The target is a carrier domain-containing protein from Chloroflexota, and the sequence used here may be just one domain of it.

Target sequence: MPSQIDQPLVEEIQALLADAMKVPIEMVTADLTFGDLPQWDSLGHMEILMRLEEKYGVEVNAETIARLVSIPEILQFLKENEHE

Starting binder, a 126-residue nanobody: QVQLVESGGGLVQAGGSLRLSCAASGRTEDVYFIGWFRQAQGKEREFVATISLREPGTYYTNSVKGRFTISRDDATNTVYLQMNSLKPEDTAIYYCAALEFYGDRGYGGPEIKIYWGQGTQVTVSS

Predicted starting complex, target first:
Amino acid sequence: MPSQIDQPLVEEIQALLADAMKVPIEMVTADLTFGDLPQWDSLGHMEILMRLEEKYGVEVNAETIARLVSIPEILQFLKENEHE
Amino acid sequence: QVQLVESGGGLVQAGGSLRLSCAASGRTEDVYFIGWFRQAQGKEREFVATISLREPGTYYTNSVKGRFTISRDDATNTVYLQMNSLKPEDTAIYYCAALEFYGDRGYGGPEIKIYWGQGTQVTVSS
Repeated sequence: MPSQIDQPLVEEIQALLADAMKVPIEMVTADLTFGDLPQWDSLGHMEILMRLEEKYGVEVNAETIARLVSIPEILQFLKENEHE
Repeated sequence: QVQLVESGGGLVQAGGSLRLSCAASGRTEDVYFIGWFRQAQGKEREFVATISLREPGTYYTNSVKGRFTISRDDATNTVYLQMNSLKPEDTAIYYCAALEFYGDRGYGGPEIKIYWGQGTQVTVSS
């Protein structure tokens, strides 16, 4: 049940990542993780975090830099902080 | 490991400017970015700006874009943060940070280590 409620948000995250990494949306799977694509390297990671800050108000700090390394982790973080 | 010494903090009126410096020494071969984080009283330490040491790249948190500029002097291995149009909301302890990234060449996902300087106080009065 949570996966169906999550589907629109997962699709938003996939689109954000595809745009940040400048790759076709088809390459951004729902379980994509840092390093799975050459474009999600250290530089790409910072770009993704800046986009998450802009779109969702994610605070970029030591925890989020280290934690938000996959679409599942990004999804979980956004759900935990939904009522902020 | 890497060692960071920051300087340049102080008290300034809103609208004013400060330049922070961060001198890096020691082992820097695994450091991908040097940058700045800040911690306001009662809040977590949060990202401000970073510059890549290997390839061109600067990144800024949204609230400082257009006002702060990060730069690097390769000859002295020093990173600068030029802070213009300062606001009371910029008041914080500013920490220089070195970001080491591991794992973008291997399985198991990324591993990130952050090394901190001792911090410098920036106070912006209205």

The target's site includes a helical stretch from Ser42 to Glu53, with Leu43, Met46 and Met50 as hydrophobic side chains, and the helical residues Ala62, Ile65 and Ala66. Loops contribute Thr33 to Asp36, Asp41, Val60, Asn61 and Val69.

All structures and binding changes here are computational predictions, not experimental observations. Each mutant is built on and compared with the reference, the best design so far. Mutations are always in the nanobody, whose numbering is sequential, and residues below are the nanobody's unless assigned to the target.

## Mutant 1: Glu55 to Tyr, Phe101 to Leu

Glu55 in CDR2 lies against target Leu43, and Phe101 in CDR3 rests on target Phe34, Ser42 and His45. With both replaced, predicted affinity decreases sharply. No reliable binding arrangement emerges, so the loss cannot be traced to either mutation. The starting design remains the reference.

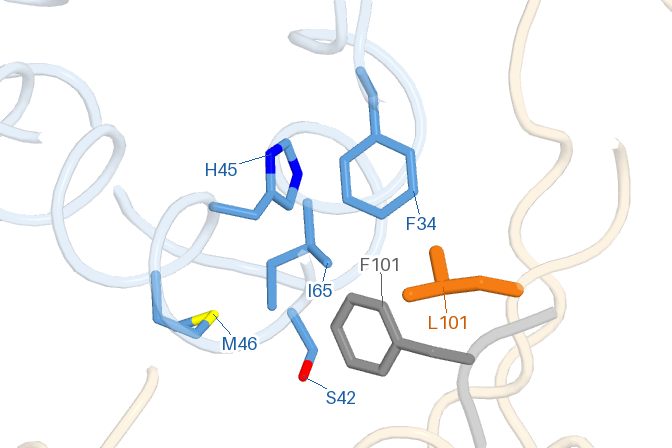
Phe101 to Leu near target Phe34, Ser42 and His45, with the old side chain gray, the new one orange and target residues blue. The close-ups each come from a single predicted structure, whose polar contacts are dashed; a bond that most other predictions lack is treated as absent in the text.

## Mutant 2: Phe33 to Ser, Phe101 to Asn

Phe33 in CDR1 covers target Ser42, Leu43 and Met46, while Phe101 meets target Phe34, Ser42 and His45. The result is a large decrease in predicted affinity, again without a dependable placement. Trading two rings for small polar groups probably removes too much hydrophobic surface, though their separate costs are unknown.

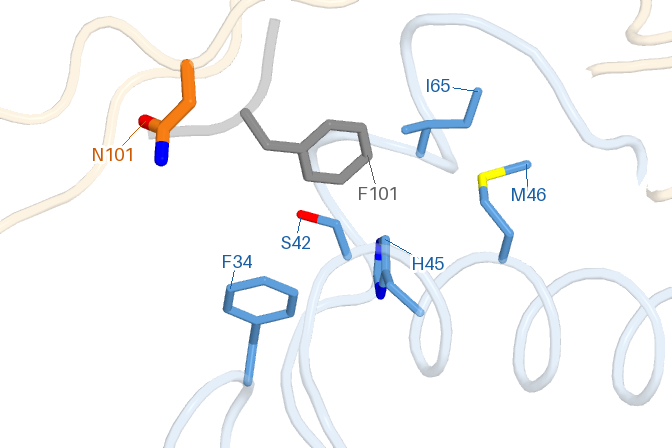
Phe101 to Asn, overlaid on the earlier design's pose, with target Phe34, Ser42 and His45.

## Mutant 3: Gly108 to Arg

Gly108 in CDR3 has no lasting contact with the target. Predicted affinity is essentially unchanged. The arginine finds no consistent partner either, which suggests that the position tolerates a large charged side chain without benefiting from it. The reference keeps glycine.

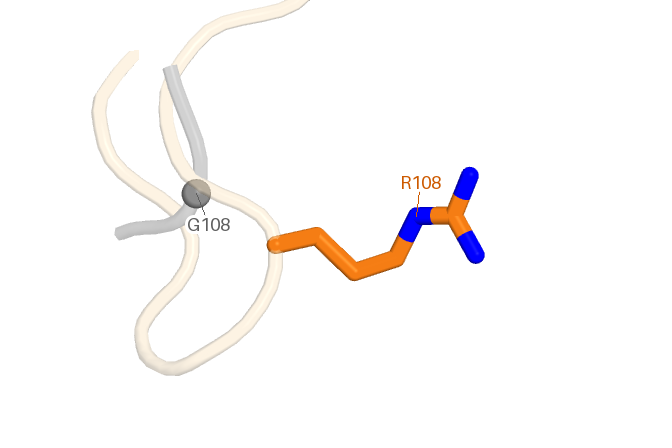
Gly108 to Arg, with no target residue near enough to draw.

## Mutant 4: Phe33 to Leu

The ring of Phe33 touches target Ser42, Leu43 and Met46. Leucine increases predicted affinity, and this mutant becomes the reference.

Leu33 keeps target Ser42 and Met46, while Ser52 now meets target Leu43. Tyr59 gains a hydrogen bond to target Glu47, Pro110 reaches target Thr33, and the Asn62 backbone loses its bond to target Glu53. A smaller side chain that is still hydrophobic may let its neighbors settle better against the helix.

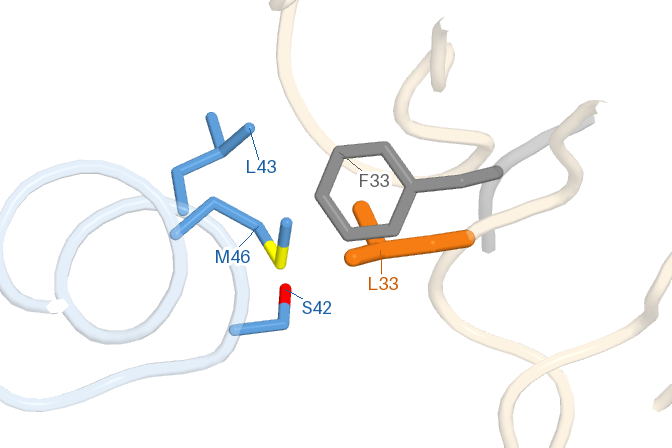
Phe33 to Leu beside target Ser42, Leu43 and Met46.

## Mutant 5: Phe101 to Ala

This mutation alone trims away the ring that sits against target Phe34, Ser42 and His45. Predicted affinity decreases steeply, and the complex cannot be modelled with confidence. Phe101 therefore looks like an anchor, probably because a methyl group cannot replace its broad contact with the target's two rings.

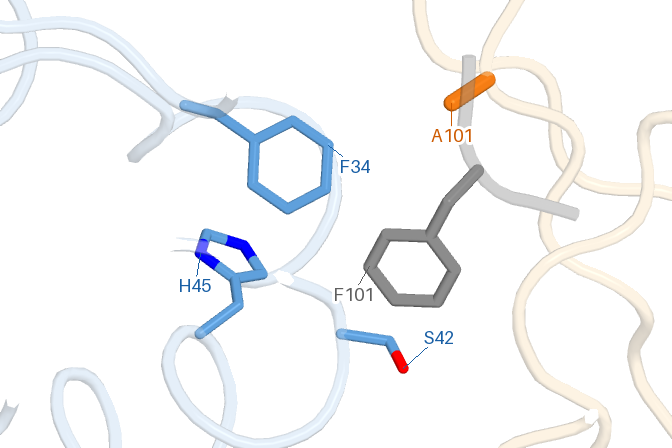
Phe101 to Ala facing target Phe34, Ser42 and His45.

## Mutant 6: Tyr32 to Phe

Tyr32 in CDR1 leans on target Ser42. Removing its hydroxyl decreases predicted affinity, so tyrosine stays.

Phe32 touches target Phe34 as well as Ser42, and Ser52 hydrogen-bonds to that serine. However, Phe47 loses its backbone hydrogen bond to target Val60, Ser52 leaves target Leu43, and Phe101 leaves target Ser42. A purely hydrophobic ring here may pull the interface slightly out of register.

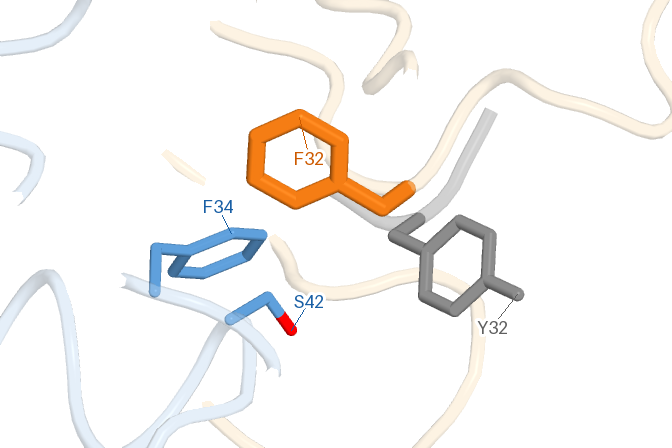
Tyr32 to Phe next to target Phe34 and Ser42.

## Mutant 7: Phe101 to Arg, Gly103 to Tyr

Phe101 contacts target Phe34, Ser42 and His45, whereas nearby Gly103 makes no regular contact. A large decrease in predicted affinity follows, leaving the binding geometry unresolved. Losing the ring at 101 could be enough to explain this, as in mutant 5, so little can be concluded about Tyr103.

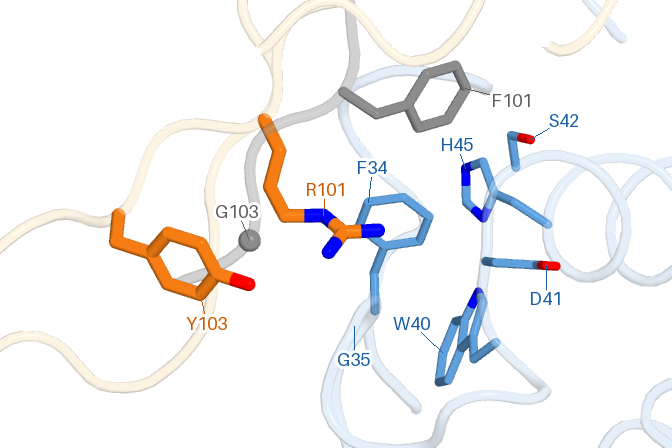
Phe101 to Arg and Gly103 to Tyr near target Phe34, Gly35, Asp41, Ser42 and His45.

## Mutant 8: Gly103 to Tyr

Gly103, which has no steady hold on the target, is now changed by itself. Predicted affinity increases, and Tyr103 is carried forward.

The new ring lies against target Phe34, Gly35 and Asp41, and the residue hydrogen-bonds to the backbone of target Ser42. Ile114 also reaches target Ile65, although Tyr59 loses its bond to the backbone of target Leu43. The gain plausibly comes from covering more of the loop surface beside Phe101.

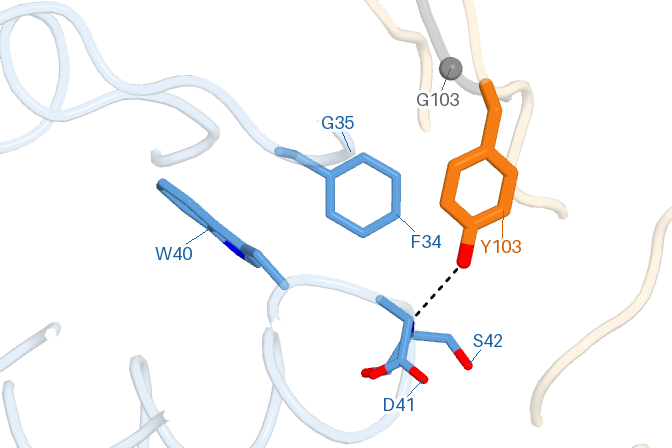
Gly103 to Tyr with target Phe34, Gly35, Asp41 and Ser42.

## Mutant 9: Leu33 to Phe, Leu99 to Gln

Leu33 contacts target Ser42 and Met46, and Leu99 in CDR3 contacts target Ile65. Together the mutations decrease predicted affinity, and neither is kept.

Phe33 regains target Leu43, while Ser52 loses it and Tyr59 loses its bond to target Glu47, partly undoing mutant 4. Gln99 only grazes target Met46 and Ile65. An amide probably suits that hydrophobic patch poorly, but the return of Phe33 could account for the decrease by itself.

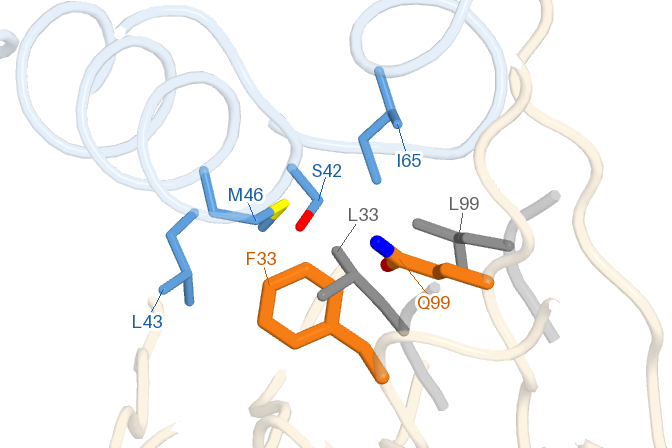
Leu33 to Phe and Leu99 to Gln among target Ser42, Leu43, Met46 and Ile65.

## Mutant 10: Ser52 to Arg

Ser52 in CDR2 is tucked against target Leu43. With arginine there, predicted affinity decreases greatly.

Arg52 forms a salt bridge with target Asp41 and still touches target Leu43, but Glu55 and Tyr59 both lose that leucine. The long side chain seems to crowd out its neighbors, at a cost the salt bridge does not repay.

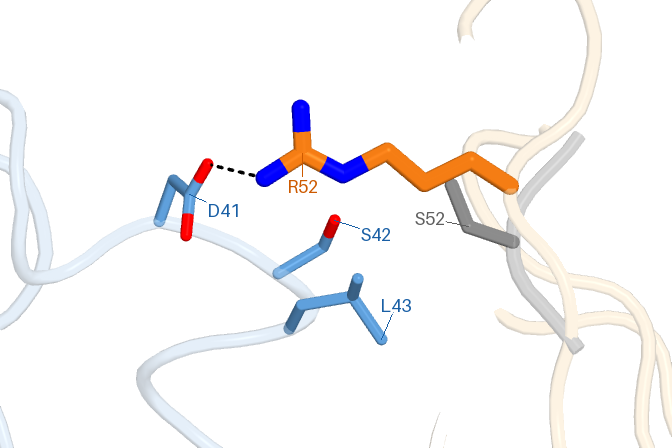
Ser52 to Arg alongside target Asp41, Ser42 and Leu43.

## Mutant 11: Ser52 to Arg, Leu99 to Ser

In the unchanged reference, Ser52 meets target Leu43 and Leu99 meets target Ile65. This pair brings a severe decrease in predicted affinity, with no trustworthy model of the interface. Arg52 is already costly alone, so the effect of Ser99 remains unclear.

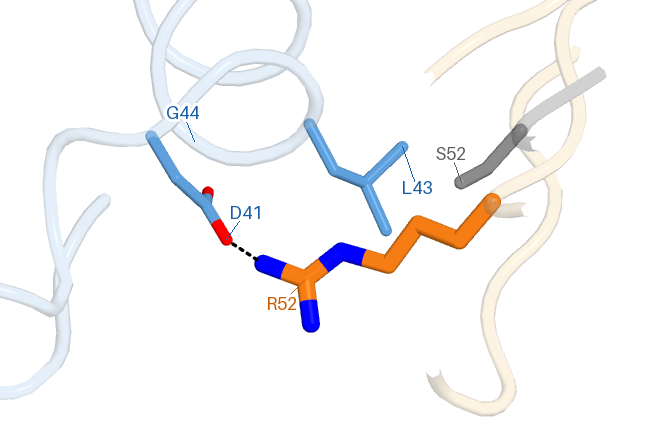
Ser52 to Arg near target Asp41, Leu43 and Gly44.

## Mutant 12: Glu55 to Arg, Gly108 to Arg

Glu55 touches target Leu43 and holds its negative charge close to target Asp41. Gly108 has no stable contact. Predicted affinity increases, and both arginines enter the reference.

Arg55 keeps target Leu43 and turns the charge repulsion into a salt bridge with target Asp41. Tyr103 gives up that aspartate and its bond to target Ser42. Arg108 still has no partner and made little difference in mutant 3, so Arg55 is the likelier source of the gain.

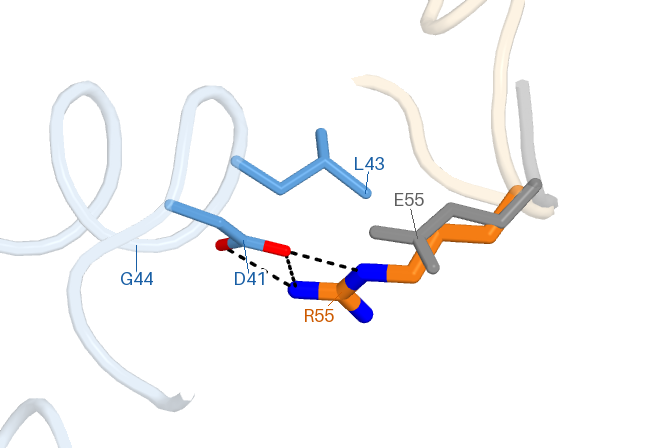
Glu55 to Arg with target Asp41, Leu43 and Gly44.

## Mutant 13: Tyr32 to Asp, Arg105 to Pro

Tyr32 rests on target Ser42, and Arg105 in CDR3 forms a salt bridge with target Asp36. The double mutant shows an increase in predicted affinity and takes over as the reference.

Asp32 still touches target Ser42, while Pro105 makes no persistent contact. Tyr59 picks up target Met50, and Ile112 moves from target His45 and Ile65 to Ala66. These contacts do not explain the gain. Proline may stiffen the loop, or position 32 may prefer a polar group, but neither mutation is tested alone.

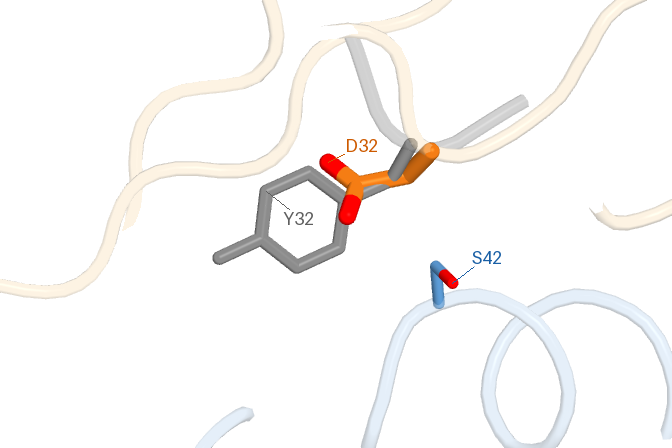
Tyr32 to Asp beside target Ser42.

## Mutant 14: Leu33 to Ala, Phe101 to Leu

Leu33 sits on target Ser42 and Met46, and Phe101 on target Phe34, Ser42 and His45. Shrinking both decreases predicted affinity.

Ala33 only brushes target Ser42, and Leu101 retains just target Phe34. The nanobody shifts, with Asp32 hydrogen-bonding to target Ser42 but also approaching the like charge of target Asp41. Phe37 loses target Asn61, and Phe47 loses target Val60. The smaller pair probably underfills the interface, and the reference stands.

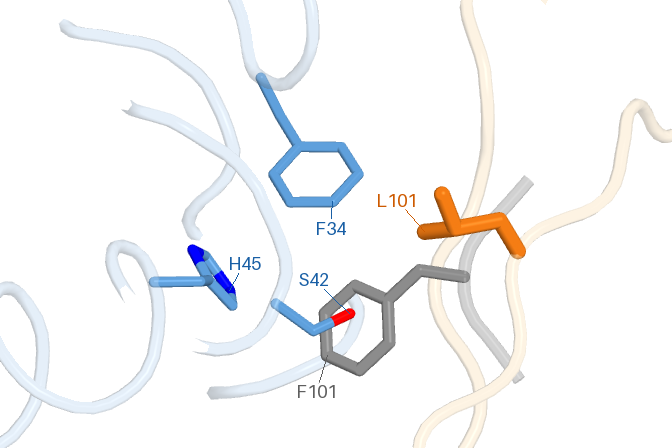
Phe101 to Leu opposite target Phe34, Ser42 and His45.

## Mutant 15: Arg54 to Ser, Pro110 to Met

Arg54 in CDR2 skims target Ser42, while Pro110 in CDR3 lies against target Thr33, Phe34 and Val69. Here predicted affinity decreases, and both mutations are dropped.

Ser54 has no steady contact, and Met110 keeps target Phe34 and Val69 but loses Thr33. A new salt bridge from Arg108 to target Asp36 does not compensate. Proline's rigidity may help shape CDR3, although the change at 54 could also contribute.

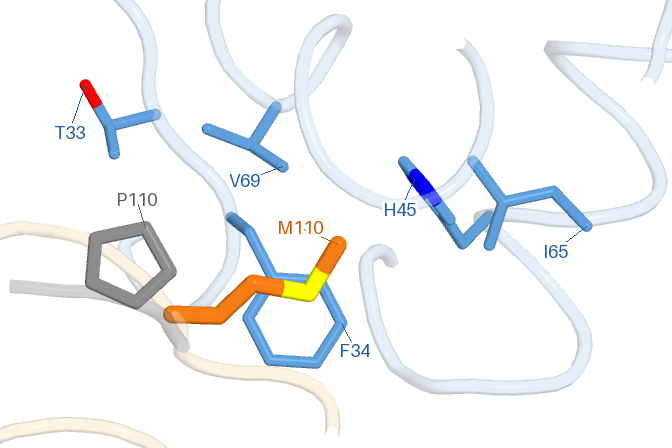
Pro110 to Met near target Thr33, Phe34 and Val69.

## Mutant 16: Ser52 to Tyr

Ser52 presents its small side chain to target Leu43. Tyrosine produces a large decrease in predicted affinity.

Tyr52 touches target Ser42 and Leu43 and hydrogen-bonds to the serine's backbone. Meanwhile, Leu33 loses target Ser42 and Met46, and Thr50 also loses target Met46. As with arginine, a bulky residue here appears to make its own contacts at its neighbors' expense.

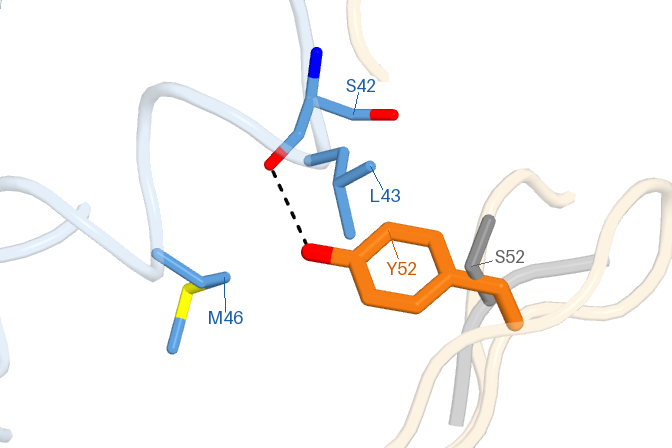
Ser52 to Tyr against target Ser42, Leu43 and Met46.

## The resulting design

Mutant 13 is the best design overall, with a confidently modelled interface and a large increase in predicted affinity over the start. It carries Tyr32 to Asp, Phe33 to Leu, Glu55 to Arg, Gly103 to Tyr, Arg105 to Pro and Gly108 to Arg.

Final sequence: QVQLVESGGGLVQAGGSLRLSCAASGRTEDVDLIGWFRQAQGKEREFVATISLRRPGTYYTNSVKGRFTISRDDATNTVYLQMNSLKPEDTAIYYCAALEFYYDPGYRGPEIKIYWGQGTQVTVSS

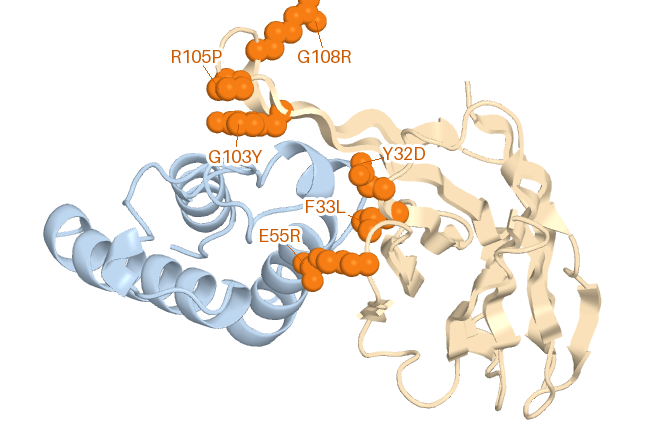
The whole final complex, with the target pale blue, the binder pale orange and side chains that differ from the start as orange spheres.

## What the predictions favor

Around target Phe34, the predictions favor aromatic side chains. Phe101 also covers target Ser42 and His45, and every mutant that replaces it fares worse. Tyr103 extends the patch to target Gly35 and, in the final model, hydrogen-bonds to target Asp36.

Along the target's Ser42 to Met50 stretch, fit seems to matter more than bulk. The favored combination is a medium hydrophobic residue at 33, a small one at 52, and a positive charge at 55 facing target Asp41. Asp32 and Pro105 are favored as a pair, while Arg108 appears optional.

Other contacts in the final model are less well tested. Phe47 and Tyr59 cover target Met46 and Met50, with hydrogen bonds to the backbone of target Val60 and to target Glu47, respectively. Thr61 bonds to target Glu53. Phe37 and Leu99 meet target Ile65, Pro110 meets target Val69, and Ile112, Ile114 and Trp116 cover the target's Ala62 and Ala66.

The predictions argue against losing the ring at 101, enlarging position 52, or placing phenylalanine at 32 or 33. A new salt bridge or hydrogen bond is not expected to help if it displaces the packing around target Leu43 and Met46.